User: A tryptophan on a strand marks the binding site of this target, Panacagrimonas dihydrofolate reductase: MKVTLQLATSLDGYIARPDGGFDWCFTDQDYGQGAFFASVDSVIMGRHSYELTRKMGEHLDPAKRYYVLSRRGMRADGENVFPFSGDVADLRLRMVEDGMKHAWLFGGAEVCGQFAQEGLIDECMIAVHPLALGGGVPLFRGLLRDLRMKLLNSRTYSTGLVMLHYQVLNQV

The starting minibinder is: GRRRSDDDDDEEDALADLSQGAQFFLWLMWHRLKNSGLPSADDDDMSDDEKAKLKALFSAFYKEVQEVIREFLEEERR

Model: Every structure and outcome here is a model's prediction, plausible but unverified by experiment.

User: Do tryptophan in place of Phe24, tyrosine in place of Trp27 and isoleucine in place of Phe58 cost the binder anything?

Model: Yes, predicted binding falls. On the binder's first helix, the bulkier Trp24 reaches more target residues, but Tyr27 loses the target's Phe37, and neighbouring Phe25 and Leu26 lose their packing. The resized rings may unsettle the helix. Ile58 still touches the target's Thr27.

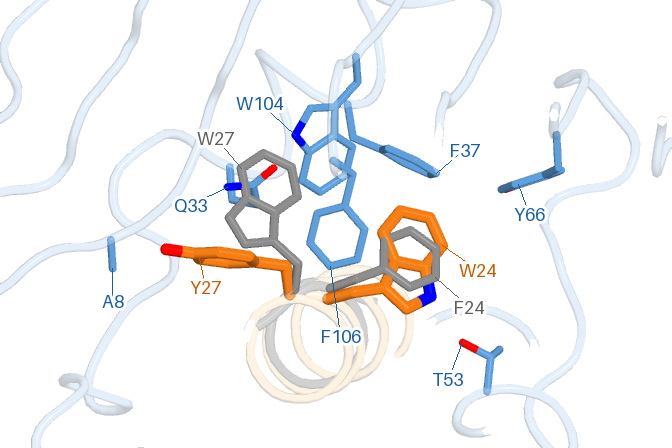
Binder Trp24 and Tyr27 near target Phe37 and Trp104, with old side chains gray, new ones orange and target residues blue. Each close-up shows one of several predicted models, with close polar atoms joined by dashes; some don't hold up in repeat predictions, and the text doesn't count them.

User: What affinity change is expected from tyrosine in place of Phe61 and isoleucine in place of Phe72?

Model: A predicted increase, making this the running best. On the second helix, Tyr61 keeps the target's Met56 and uses its hydroxyl to bond with Glu58. Ile72 adds the target's Lys55 to Glu51 and Leu52, while binder Glu75 gains a salt bridge to that lysine. Either mutation could be responsible.

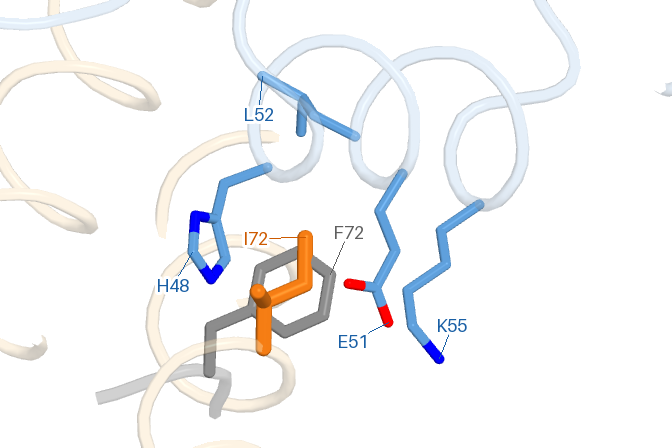
Isoleucine in place of Phe72, near target Glu51, Leu52 and Lys55.

User: What do isoleucine in place of Ala14 and glycine in place of Tyr62 do to the complex's strength?

Model: Nothing notable is predicted, so the running best stands. Ile14 touches the target's His48 as alanine does. Gly62 gives up nearly all packing on the target's Phe22 and Asp23, suggesting that the ring is dispensable.

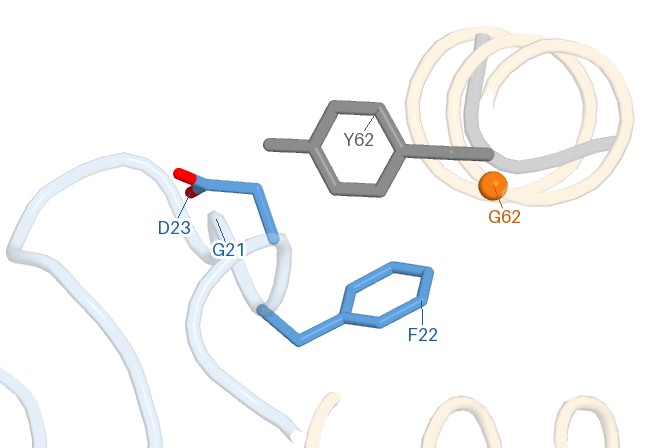
Glycine in place of Tyr62, near target Phe22 and Asp23.

User: Is the mutant with glutamate in place of Ala16 and asparagine in place of Asp17 a gain or a loss?

Model: Seemingly a loss, by prediction. Glu16 gains a salt bridge to the target's Arg141, but Asn17 drops a hydrogen bond to the target's Arg47 backbone. Aspartate's charge probably suits the backbone amides at this helix start better than a neutral side chain does.

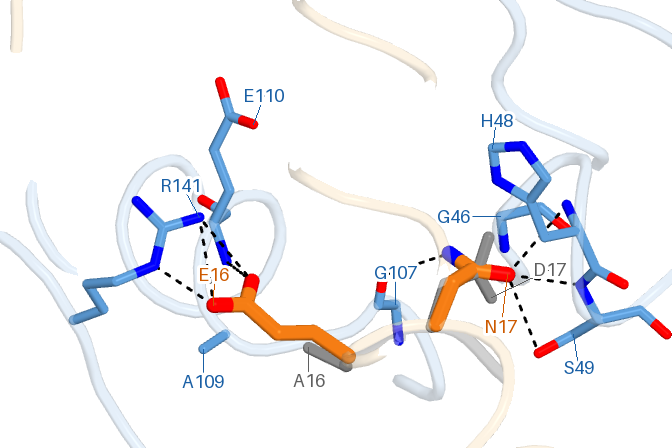
Binder Glu16 and Asn17 near target His48, Ser49 and Arg141.

User: Is there a cost to tyrosine in place of Asp17 and arginine in place of Val65?

Model: Yes, a large predicted loss. No reliable pose emerges, so the cause is uncertain. A ring may not fit aspartate's polar niche, and arginine brings charge where valine meets the target's nonpolar Phe22, Leu52 and Met56.

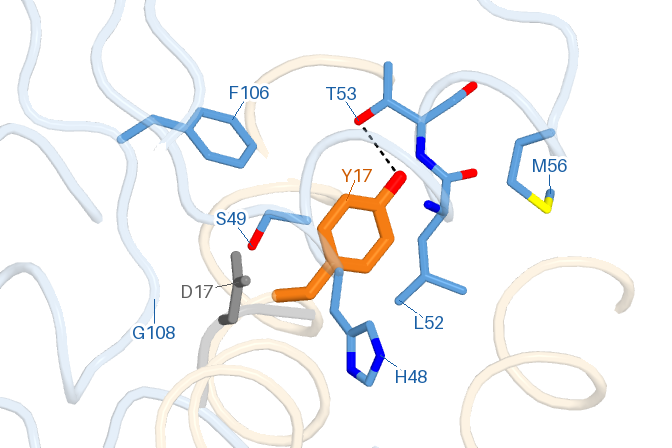
Tyrosine in place of Asp17, near target His48 and Ser49.

User: How should affinity change with asparagine in place of Asp17, methionine in place of Phe58 and aspartate in place of Glu75?

Model: A decrease is expected. Asn17 loses backbone bonds to the target's Arg47 and His48, again hinting that charge matters. The shorter Asp75 forfeits the salt bridge to the target's Lys55, while Met58 keeps its contact.

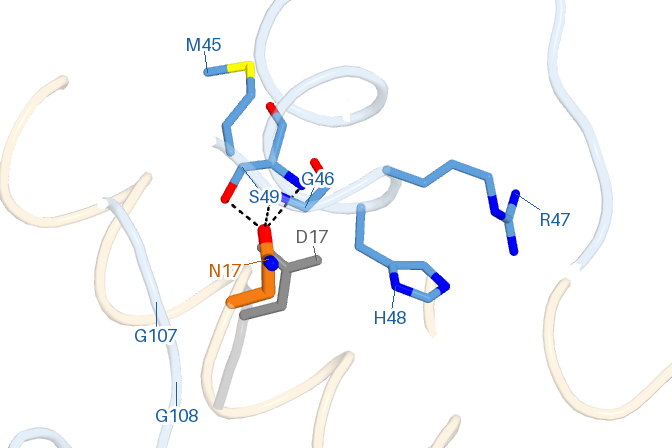
Asparagine in place of Asp17, near target Arg47, His48 and Ser49.

User: What happens to the complex with asparagine in place of Ala16, histidine in place of Leu18, valine in place of Ala22 and glutamine in place of Arg32?

Model: It weakens sharply in the model, with no trustworthy pose. Histidine may suit the target's Leu52 less than leucine does, and glutamine cannot replace arginine's salt bridge to the target's Glu58, but no single mutation can be blamed.

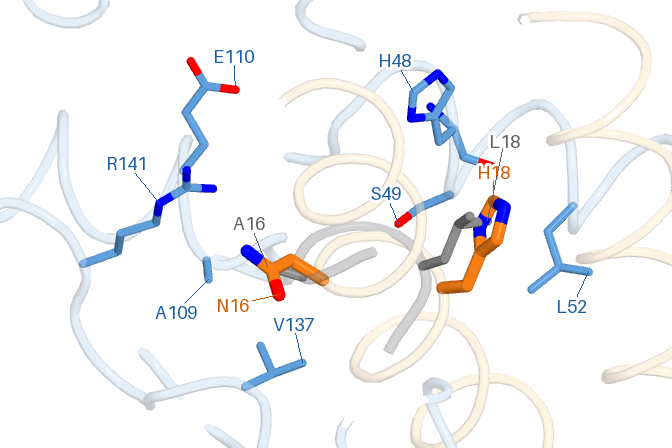
Binder Asn16 and His18 near target His48, Leu52 and Ala109.

User: Gain or loss for leucine in place of Ala14, asparagine in place of Gln20 and phenylalanine in place of Leu26?

Model: A large computed loss. Leu14 and Phe26 keep the old partners, but Asn20 loses glutamine's hydrogen bonds to the backbone of the target's Gly107 and Gly108. One carbon shorter, it probably cannot reach.

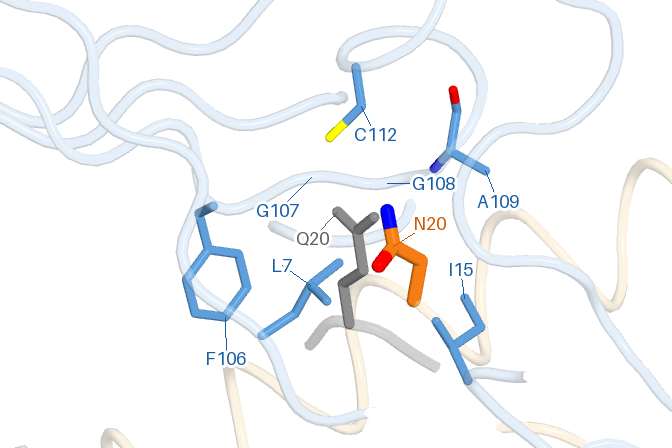
Asparagine in place of Gln20, near target Gly107 and Gly108.

User: Does binding suffer with leucine in place of Arg2, valine in place of Asp13, glutamate in place of Ser19 and arginine in place of Phe25?

Model: Yes, predicted binding drops steeply. Val13 loses the salt bridge to the target's Arg141. Arg25 pairs with the target's Glu58 but leaves Leu52, probably a poor trade for aromatic packing. Glu19 shifts to other loop residues, and position 2 makes no lasting contact.

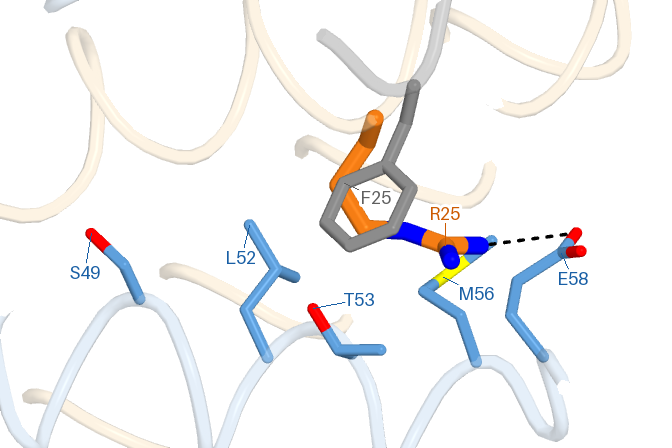
Arginine in place of Phe25, near target Leu52 and Glu58.

User: What is expected of affinity with glutamate in place of Asp10, arginine in place of Leu26, serine in place of Asp42 and valine in place of Ile72?

Model: A predicted decrease. Arg26 leaves the target's Phe22 and Thr27, and the smaller Val72 trades the target's Glu51, Leu52 and Lys55 for His48. Lost nonpolar packing plausibly outweighs Glu10's new salt bridge to the target's Arg72. Ser42 has no stable contact.

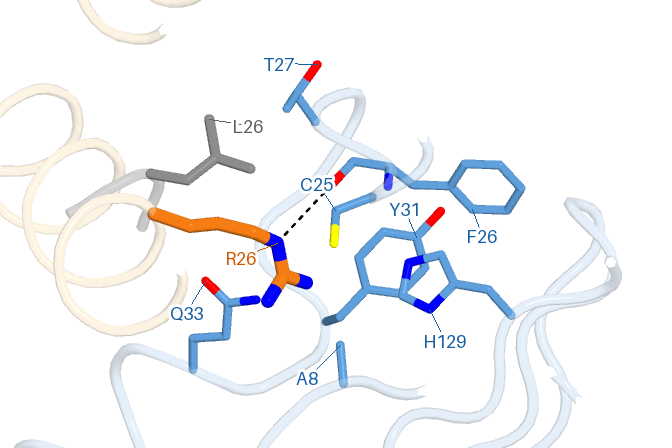
Arginine in place of Leu26, near target Cys25, Phe26 and Thr27.

User: How do alanine in place of Leu18 and lysine in place of Glu71 affect the complex?

Model: They weaken it greatly in the prediction. Leucine rests against the target's His48 and Leu52, which alanine only grazes. Position 71 has no lasting target contact, so that lost packing is the likelier cause.

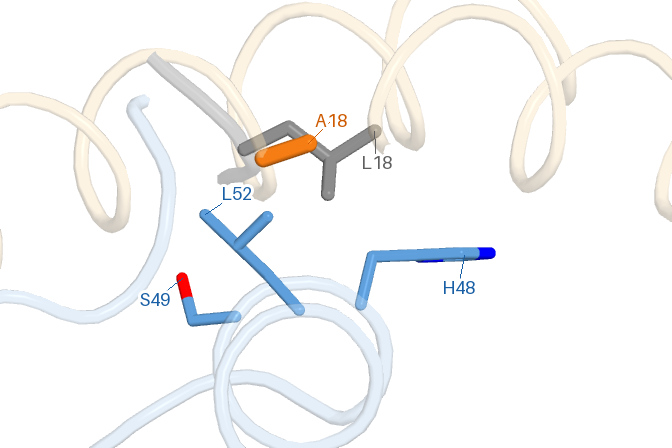
Alanine in place of Leu18, near target His48 and Leu52.

User: Are phenylalanine in place of Tyr62 and glutamine in place of Glu76 a gain or a loss?

Model: Seemingly neither; the model calls it a wash, and the running best stays. Phe62 packs as tyrosine does. Gln76 still bonds to the target's His48 but loses the Arg47 salt bridge, which appears expendable.

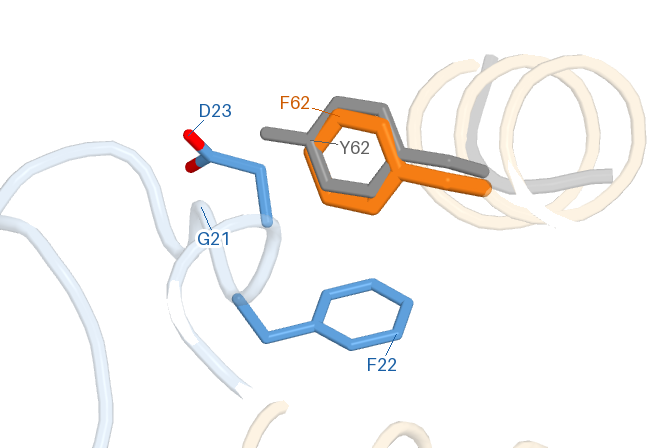
Phenylalanine in place of Tyr62, near target Phe22 and Asp23.

User: Do alanine in place of Gly21, arginine in place of Tyr62 and methionine in place of Gln66 cost any binding?

Model: No, predicted binding improves, and this becomes the running best. Ala21 adds a methyl against the target's Ser49 and Phe106. Arg62 keeps tyrosine's packing and bonds to the target's Cys25 backbone, while Met66 extends from the target's Phe22 to Gly20 and Gly21. Any of these could contribute.

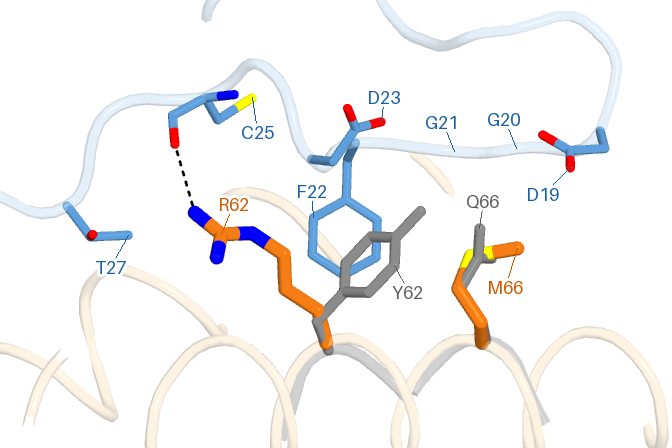
Binder Arg62 and Met66 near target Gly20, Phe22 and Cys25.

User: What affinity change comes with leucine in place of Asp9, glutamate in place of Asp17, methionine in place of Ala21 and lysine in place of Gln23?

Model: An increase is predicted, so all four carry forward. Met21 reaches the target's Met45 and Leu52 besides Ser49 and Phe106, plausibly filling nonpolar space. Glu17 makes fewer backbone bonds but keeps the charge and bonds to the target's His48 side chain. Lys23 retains backbone bonds to the target's Ala8 and Ile15, and Leu9 makes no stable contact. The credit cannot be divided.

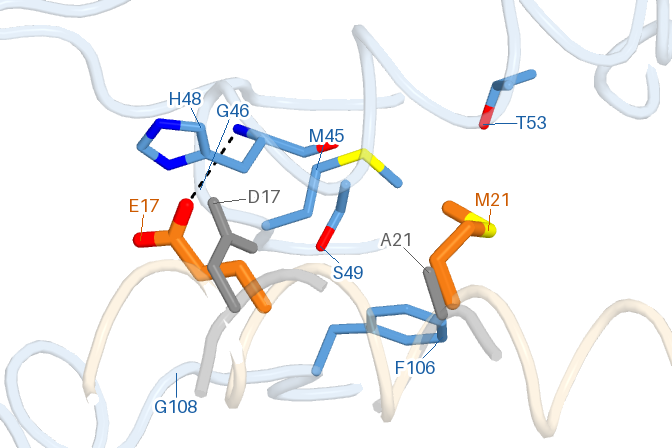
Binder Glu17 and Met21 near target Met45, His48 and Phe106.

User: What do asparagine in place of Leu18 and histidine in place of Asp42 do to the complex?

Model: They weaken it substantially in the model. Asn18 still touches the target's His48 and Leu52, and loop residue His42 settles against the target's Asp28. The contacts alone explain little, though a polar amide probably replaces leucine's greasy surface poorly.

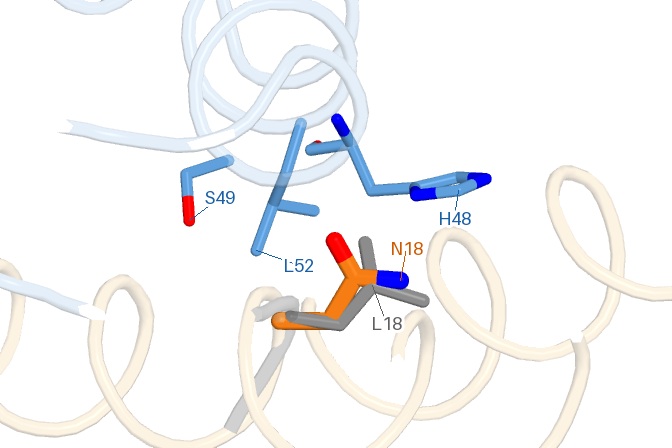
Asparagine in place of Leu18, near target His48 and Leu52.

User: Which design is best overall, and what does this target want?

Model: The mutant that introduces Met21, predicted to bind far better than the start: GRRRSDDDLDEEDALAELSQMAKFFLWLMWHRLKNSGLPSADDDDMSDDEKAKLKALFSAYRKEVMEVIREILEEERR

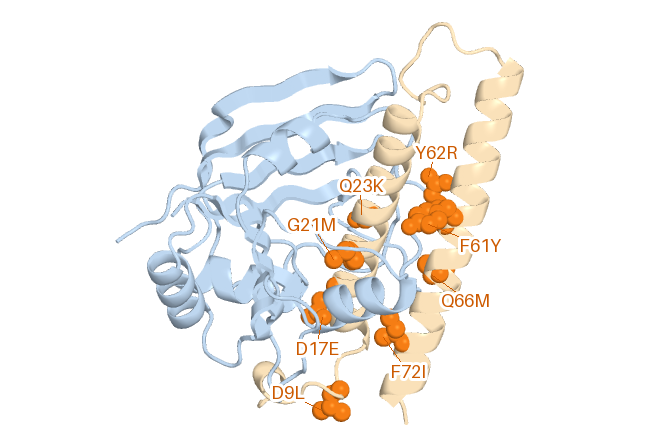
The final complex, with the target pale blue, the binder pale orange and side chains that differ from the start as orange spheres.

The predictions favor an acid at binder position 17, beside the target's His48 and Ser49, and glutamine's reach at 20. They favor nonpolar packing around the target's Leu52 from Leu18, Met21, Phe25, Val65 and Ile72. The binder's Phe24 and Trp27 cover the target's Phe37, while Leu26 and Met66 rest on its Phe22. Position 62 tolerates varied side chains.

They disfavor neutral residues at 17, smaller or polar ones at 18, and arginine at 25, 26 or 65, even where it offers a new polar contact. Each of these preferences is inferred from mutants carrying several mutations.